# Mutational trials of a nanobody against the S4 domain protein YaaA

Target, YaaA from Bacillota: MAKHEIKGTQAVLFTCFCGIIYLIGHRQERTLTMIKIDTEFITLGQLLKMTDWISSGGEAKLAVKELKITVNGEKEDRRGRKLYPGDQISIEDKRYTIER

Starting nanobody (VHH), numbered sequentially like the target: QVQLVESGGGLVQAGDSLRLSCAASGLTLSRYEMGWFRQAPGREREFVASIRLPSGRTYGTDSVKGRFAISRDNAKNTMYLQMNSLKPEDTAVYYCAADLSRDDDGPYKYWGQGTQVTVSS

Folding the sequences together gives this model.
């Protein structure tokens, strides 16, 4: 569930091994990015802005409908989706996990 | 018109258990979250636990991990918070909240009136 991309290790695919994921991904670098938050959760719209998929919060409403997004393997198209520590998010071919 | 009504609060001793209920009406969406928050006197309201529906995935803040369990009875539209091993620091007004994750809404727009939990040592 929260670890289906990382078996037994939270940061094994961090920046040091970005090339490993690229070989598996075939077309683009497939890295796991750890998103540190200081709150209990953030929203998907906030994640999109933090990761530069959008430039402003106003873009989030359309972006969540246009981008291929899953949270813990479920398709997500609502910018208000809350993301908690341990959640796994995929936006297009890029993967993120939430850490507190 | 979403309505949330908490019940089950009261005065208990440290180490006791208590079960809070949140009766919900007006919730017709297939995907949403419900949560429990609490506010002690002089402190800001803080997140306690939440459950996402229909999956049933739960989250709980660190201070209650292992002691509190959130659950939902879909047939009765009722969310529960089972509170075990209560401590005096758990004393607060407990609020039920719902988050429908609509594009124009902020998180947790709908709130109940709260139920008082007091844990004496």
């Amino acid at each position: 569930m929260a670890k289906h991309e990382i078996k037994g290790t939270q940061a094994v695919l961090f920046t040091c091994f970005c090339g490993i994921i690229y070989l598996i991904g075939h077309r683009q670098e497939r890295t796991l990015t750890m998103i540190k938050i200081d709150t209990e959760f953030i929203t998907l719209g906030q994640l999109l802005k933090m990761t530069d998929w959008i430039s402003s919060g106003g873009e989030a409403k359309l972006a969540v409908k246009e981008l291929k997004i899953t949270v813990n393997g479920e398709k997500e198209d609502r910018r208000g989706r809350k993301l908690y520590p341990g959640d796994q998010i995929s936006i297009e071919d890029k993967r993120y996990t939430i850490e507190r | 018109q979403v309505q949330l009504v908490e019940s089950g609060g009261g005065l208990v001793q440290a180490g006791d258990s208590l079960r809070l209920s949140c009766a919900a009406s007006g919730l017709t969406l297939s995907r949403y979250e419900m949560g429990w928050f609490r506010q002690a006197p002089g402190r800001e309201r803080e997140f306690v636990a939440s459950i996402r529906l229909p999956s049933g995935r739960t989250y709980g803040t660190d201070s209650v991990k292992g002691r509190f369990a959130i659950s939902r009875d879909n047939a009765k539209n009722t969310m529960y918070l089972q509170m075990n091993s209560l401590k005096p620091e758990d004393t607060a007004v407990y609020y039920c909240a719902a988050d429908l994750s609509r594009d124009d809404d902020g998180p947790y727009k709908y709130w109940g009136q709260g139920t008082q939990v007091t844990v004496s040592s």

All complexes described here are models, and the binding outcomes drawn from them are predictions, not measurements.

## Trial 1: R57F + Y59W

Both mutations lie in the binder's CDR2, where R57 forms a salt bridge with target D87 and Y59 rests against target Y84. The variant is predicted to bind more weakly than the template (the best design so far, here the starting nanobody). No reliable pose emerges. Phenylalanine cannot pair with a carboxylate, a plausible cost, though the bulkier tryptophan may also contribute.

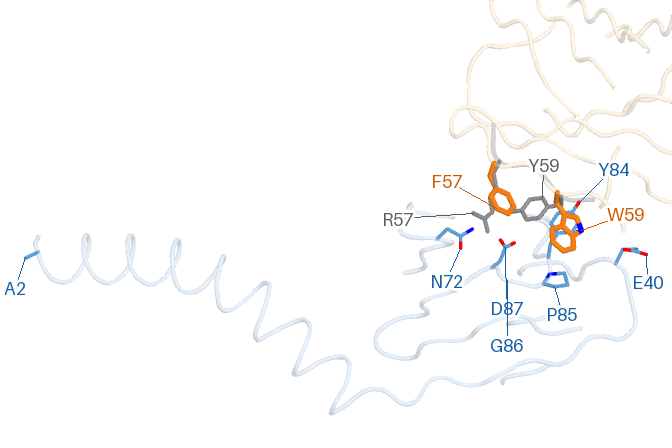
R57F + Y59W near target Y84 and D87, with old side chains in gray, new ones in orange and target residues in blue. Only one of the repeated predictions is pictured each time, with dashes for its possible hydrogen bonds; the discussion ignores those that don't recur across predictions.

## Trial 2: E33D + R52Y

Binder E33 in CDR1 forms a salt bridge with target K82 and a hydrogen bond with Y84. R52 in CDR2 pairs with target E76 but lies against the like-charged R81. The combination is inferior by the score, and its placement is uncertain. The shorter aspartate may not reach both partners of E33, but the two effects cannot be separated here.

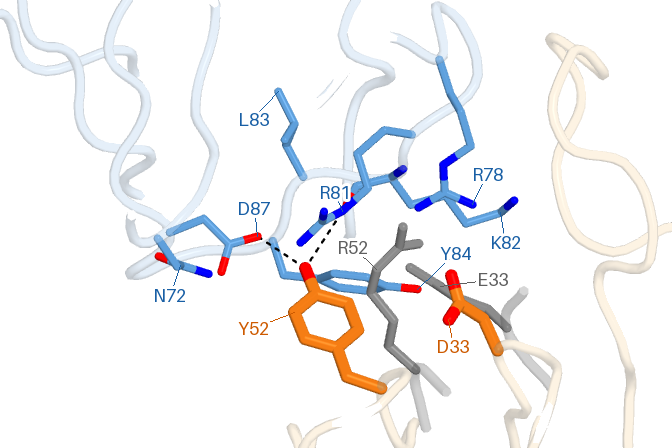
E33D + R52Y beside target R81, K82 and Y84.

## Trial 3: Y59F + Y108P

Binder Y59 contacts target Y84, while Y108 in CDR3 lies against target F41 and K82. Together the mutations are predicted to be harmful, and the model settles on no dependable complex. Proline removes a broad aromatic surface and constrains the backbone, probably a greater disturbance than losing the hydroxyl at 59.

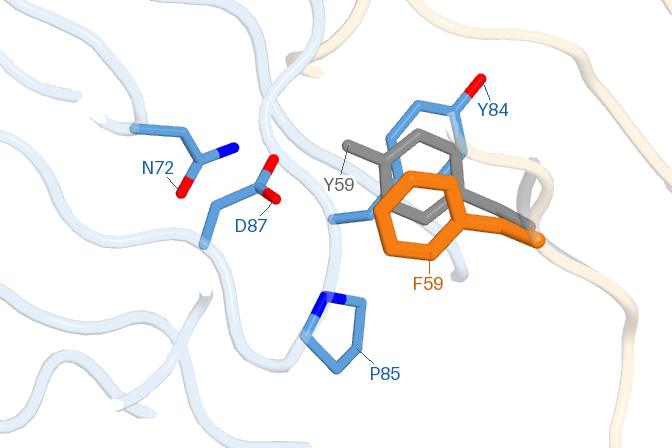
Y59F, laid onto the template's pose, near target Y84 and D87.

## Trial 4: L100A + S101N

In CDR3, the backbone of binder L100 hydrogen-bonds to target R78, and S101 grazes target R78, G80, R81 and K82. Weaker binding is predicted, with no trustworthy pose. Alanine retains the backbone groups, so the contacts do not readily explain the loss.

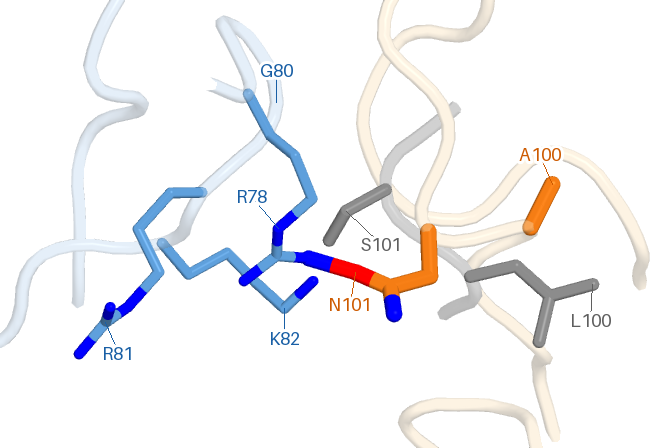
L100A + S101N alongside target R78, G80, R81 and K82.

## Trial 5: L29S + R102D

Neither binder L29 in CDR1 nor R102 in CDR3 touches the target consistently. The variant is superior by the score and becomes the template. Both new residues only brush target R78. Binder R31 gains a salt bridge to target E76, while the bridges from binder E33 to target K82 and binder D103 to target K65 disappear. Replacing a positive charge with a negative one may suit the target's basic R78–K82 stretch, although neither mutation is tested alone.

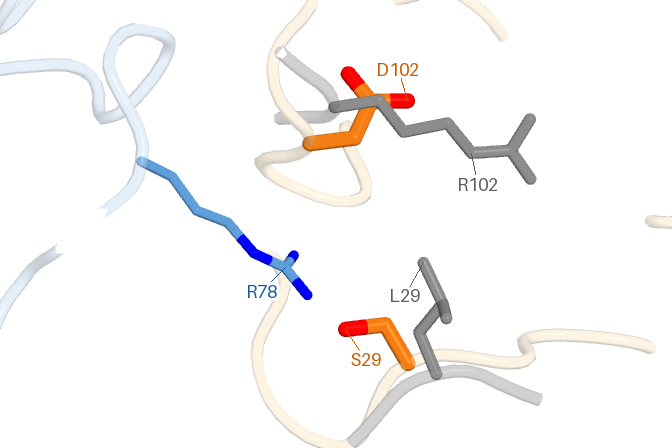
L29S + R102D near target R78.

## Trial 6: E33T + R57F + Y59G

Binder E33 contacts target K82 and Y84, R57 pairs with target D87, and Y59 covers target Y84 and P85. This set is predicted to be very harmful. The variant cannot be placed with confidence, perhaps because two charges and an aromatic contact surface are removed at once.

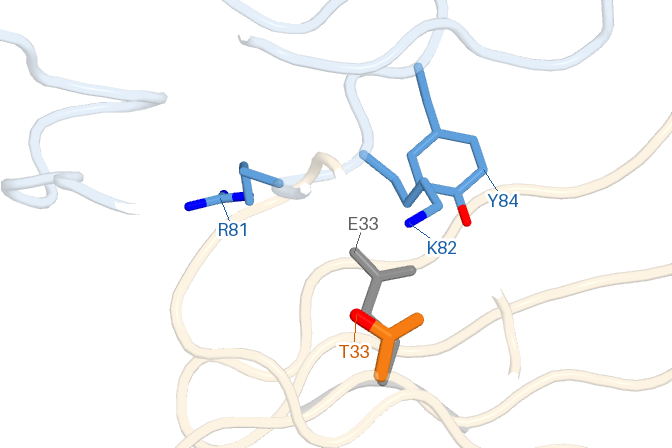
E33T, laid onto the template's pose, facing target K82 and Y84.

## Trial 7: R31K + D99E

Binder R31 in CDR1 forms salt bridges with target E74, E76 and D77, close to the like-charged R78. D99 in CDR3 pairs with target K82. The variant is predicted to bind much more weakly and has no reliable pose. Both charges are preserved, which points to geometry: lysine lacks arginine's broad, multi-donor tip, and glutamate places its carboxylate farther out.

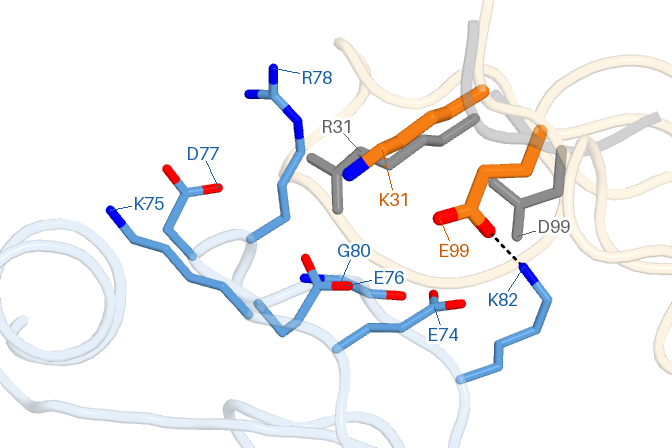
R31K + D99E with target E74, E76, D77 and K82.

## Trial 8: S101Y + D104G

In CDR3, binder S101 makes a backbone hydrogen bond to target R78, and D104 only skims target G80. By the score, the result is inferior to the template. Y101 leans on target R78, and G104 makes no lasting contact. Binder E33 and D99 gain salt bridges to target K82 and R78, respectively, but binder R31 and R52 both lose target E74. Those losses, or added flexibility from glycine, may outweigh the gains.

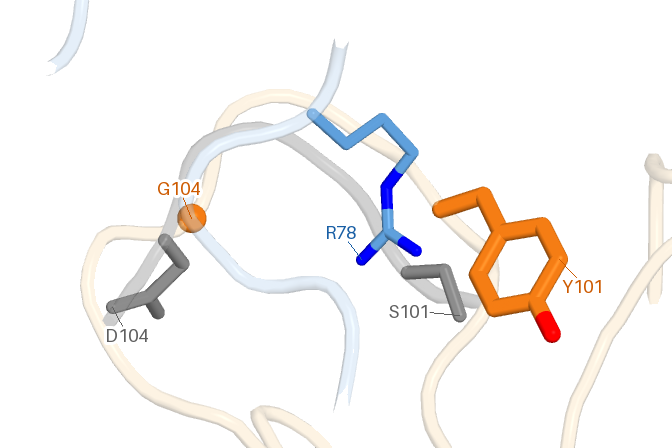
S101Y + D104G near target R78.

## Trial 9: E33L + D99E + D103K

Binder E33 and D99 both engage target K82, and E33 also hydrogen-bonds to target Y84. D103 in CDR3 has no stable partner. Far weaker binding is predicted, and the complex is poorly defined. Leucine cannot accept a hydrogen bond, and the set as a whole adds net positive charge, which probably suits this basic surface badly.

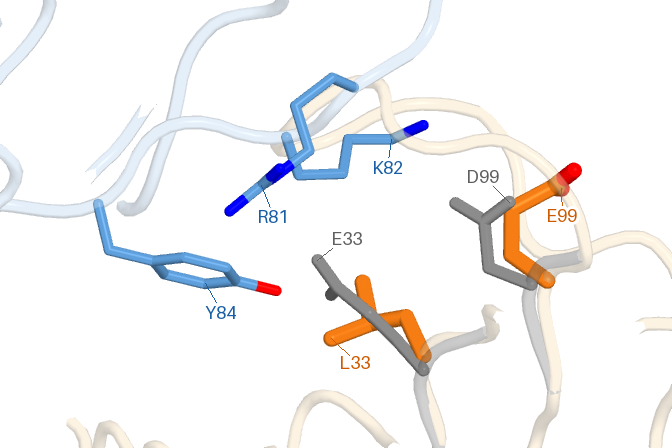
E33L + D99E, laid onto the template's pose, around target K82 and Y84.

## Trial 10: E33H + R57W + D105E

Binder E33 meets target K82 and Y84, R57 pairs with target D87, and D105 in CDR3 lightly touches target R79. The variant is markedly inferior by the score, with no convincing pose. Giving up complementary charges at both 33 and 57 is a likelier cause than the conservative change at 105.

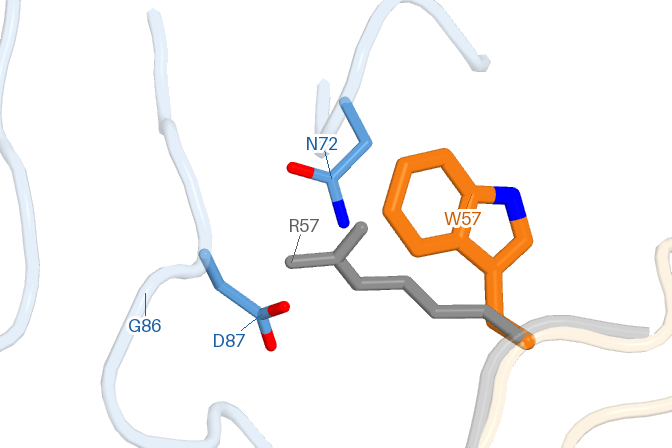
R57W, laid onto the template's pose, near target N72, G86 and D87.

## Trial 11: S29E + D99E

Binder S29 grazes target R78, and D99 forms a salt bridge with target K82. The pair is predicted to be harmful. E29 remains peripheral, while E99 loses the bridge and scarcely reaches target K82. Binder D102 settles against target R78, and binder R31 lets go of target E74. The lost bridge at 99 suggests that side-chain length matters there as well as charge.

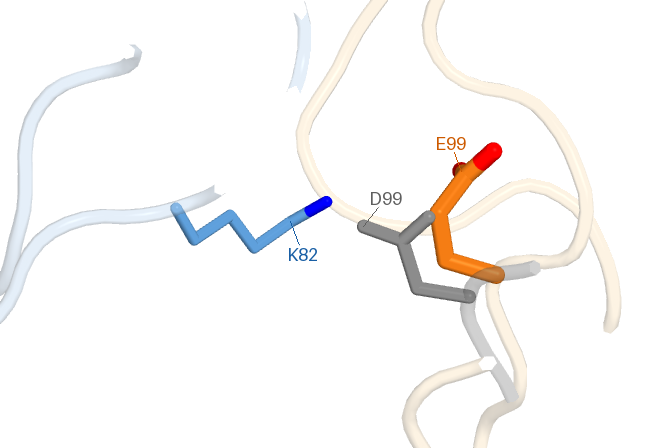
D99E beside target K82.

## Trial 12: R57Y + D103E

Binder R57 pairs with D87 on a target strand, whereas D103 makes no persistent contact. The mutant is predicted to bind far more weakly, and its orientation is unresolved. As with the other aromatic replacements at 57, loss of the salt bridge is the most natural explanation.

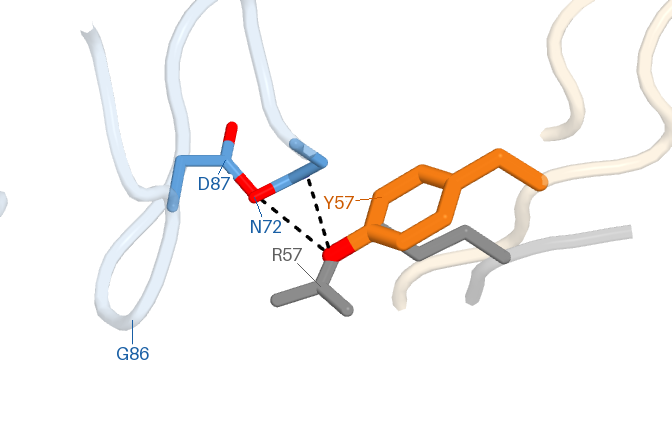
R57Y near target N72, G86 and D87.

## Trial 13: Y59N + Y108F

Binder Y59 lies against target Y84 and P85, and Y108 hydrogen-bonds to target Y84. Tighter binding is predicted, and both mutations enter the template. N59 still touches target Y84, while F108 rests on target F41 and K82. Binder E33 regains its bridge to target K82, although binder R31 and R52 lose theirs to target E74. The phenyl ring may fit well against F41 and the aliphatic part of K82, but its contribution is not isolated.

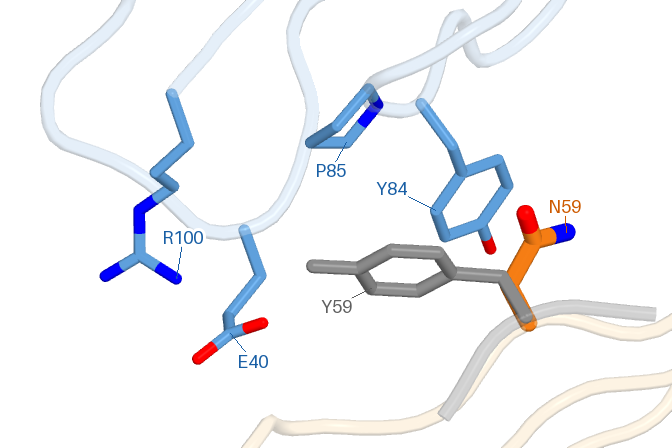
Y59N near target Y84 and P85.

## Trial 14: R52Y

Binder R52 now lies against target R81, placing two positive charges together. This single mutation is predicted to be helpful and is carried forward. Y52 keeps the contact with R81 and adds a hydrogen bond to target R78. Binder R31 gains contacts with target D77 and R78, while binder E33 loses its bridge to target K82. Tyrosine probably preserves the packing without the repulsion. Its success here casts suspicion on E33D in trial 2, although the template differs.

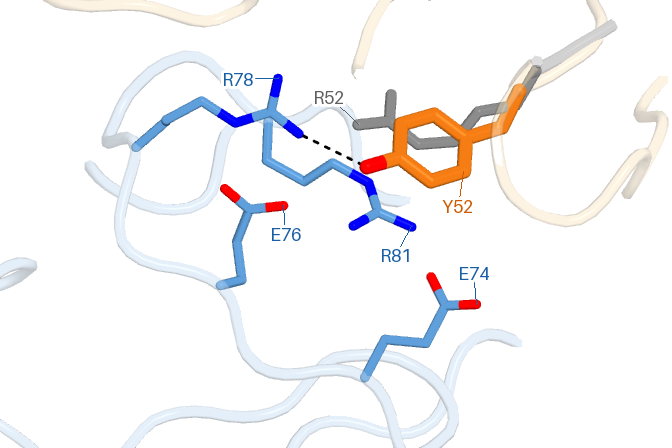
R52Y between target R78 and R81.

## Trial 15: F108T

The ring of binder F108 covers target F41 and K82. Threonine is predicted to be strongly harmful. T108 hydrogen-bonds to target K82, and binder E33 recovers its bridge to that lysine, but the ring's packing is gone. Binder D103 and D105 also lose contact with target K61 and T43, respectively. A small polar side chain apparently cannot replace the aromatic surface, which may also help position CDR3.

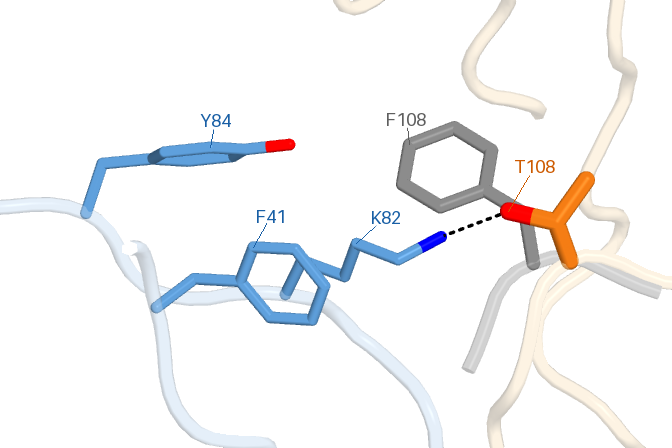
F108T beside target F41, K82 and Y84.

## Trial 16: N59Y + S101R + G106Y

Binder N59 touches target Y84. In CDR3, S101 lies against target R78 and G80, and the backbone of G106 hydrogen-bonds to target K82. The variant is predicted to bind more tightly and replaces the template.

The pose shifts. The restored Y59 contacts target Y84 and hydrogen-bonds to D87. R101 forms a salt bridge with target E76 despite the nearby target R78 and R81, while Y106 only brushes R78. Binder R31 trades target D77 for E74, and binder E33 again pairs with target K82. The new polar contacts plausibly outweigh the repulsion, but no single mutation can be credited.

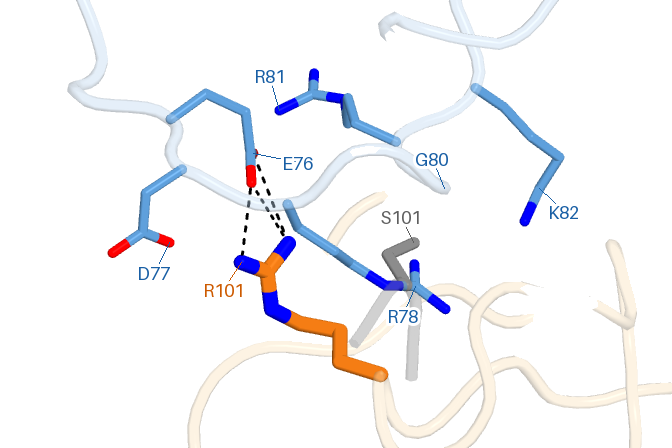
S101R among target E76, R78 and R81.

## Trial 17: R57N + D99W

Binder R57 contacts target N72, hydrogen-bonds to the backbone of G86 and pairs with D87. Binder D99 bridges to both R78 and K82 on the target. The score ranks this variant as far inferior, and no credible pose is found. Two well-connected charged residues become neutral, and tryptophan may also crowd the site.

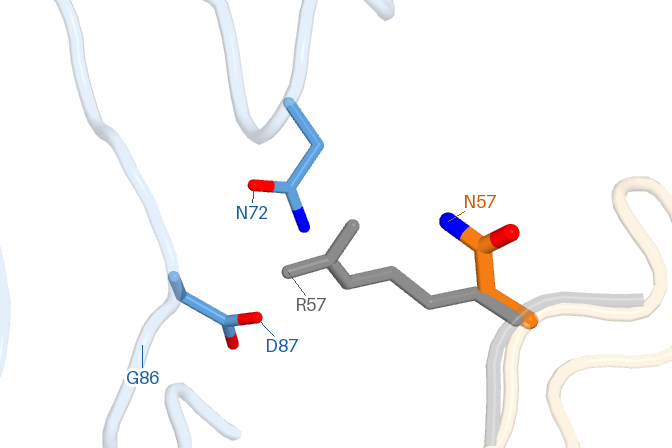
R57N, laid onto the template's pose, near target N72, G86 and D87.

## Trial 18: Y59L + D99Y + D104L

Binder Y59 contacts target Y84 and D87, and D99 pairs with target R78 and K82. D104 lies along target R78, R79 and G80, with a salt bridge to R78. Much weaker binding is predicted, without a well-defined complex. Removing two carboxylates from the face that meets the basic loop is a likely cause, along with losing the hydrogen bond from 59 to target D87.

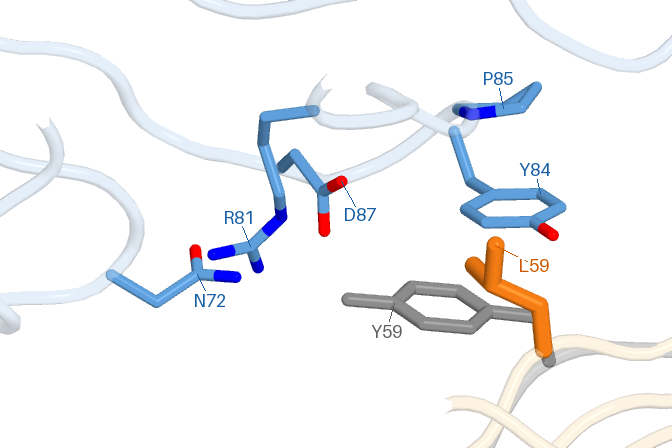
Y59L, laid onto the template's pose, near target Y84 and D87.

## Trial 19: E33D + R101E + F108Y

Binder E33 engages target K82 and Y84, R101 pairs with target E76 while lying against R78, and F108 rests on target K82. The combination is predicted to be very harmful, and the template stands.

The pose moves. D33 bridges to target R78 and K82 but loses Y84, and E101 loses target E76 and hardly touches R78. Y108 contacts target F41 and K82 and hydrogen-bonds to Y84. Binder R31 switches from target E74 to D77, and binder R57 loses its bond to target G86. The new contacts apparently fail to compensate, so extra negative charge is not sufficient in itself.

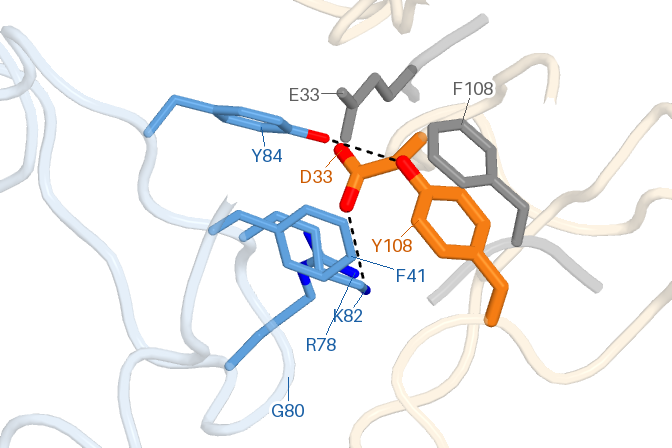
E33D + F108Y near target F41, R78, K82 and Y84.

## Final design and what the target favors

The best design comes from trial 16 and carries L29S + R52Y + S101R + R102D + G106Y + Y108F, with position 59 back to tyrosine. It is far superior to the starting nanobody by the score, and its interface is modeled with confidence.

Final sequence: QVQLVESGGGLVQAGDSLRLSCAASGLTSSRYEMGWFRQAPGREREFVASIYLPSGRTYGTDSVKGRFAISRDNAKNTMYLQMNSLKPEDTAVYYCAADLRDDDDYPFKYWGQGTQVTVSS

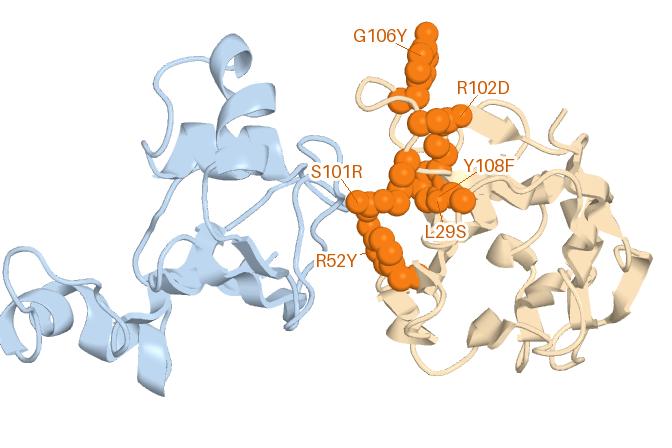
The final complex, with the target in pale blue, the binder in pale orange and side chains that differ from the start as orange spheres.

The predictions favor a binder that matches the alternating charges of a site made mostly of loops. Binder E33, D99, D104 and D105 supply carboxylates to target R78, R79 and K82. Binder R31 and R101 meet the acidic patch at target E74 and E76, and binder R57 reaches target D87. Every variant that replaces E33, R57 or D99 fares worse, even when charge is conserved at 33 or 99, though each also carries other mutations.

The clearest single-mutation evidence favors tyrosine over arginine at binder position 52, against target R81, and phenylalanine over threonine at 108, against target K82. Binder F47, S50 and Y59 surround target Y84, with asparagine also tolerated at 59, while binder T61 hydrogen-bonds to target E40 and binder P107 covers target F41.

On these predictions, the changes to avoid are neutralizing the paired charges, altering side-chain length at 33 or 99, removing the ring at 108, and placing a positive charge against target R81 without an acidic partner in reach.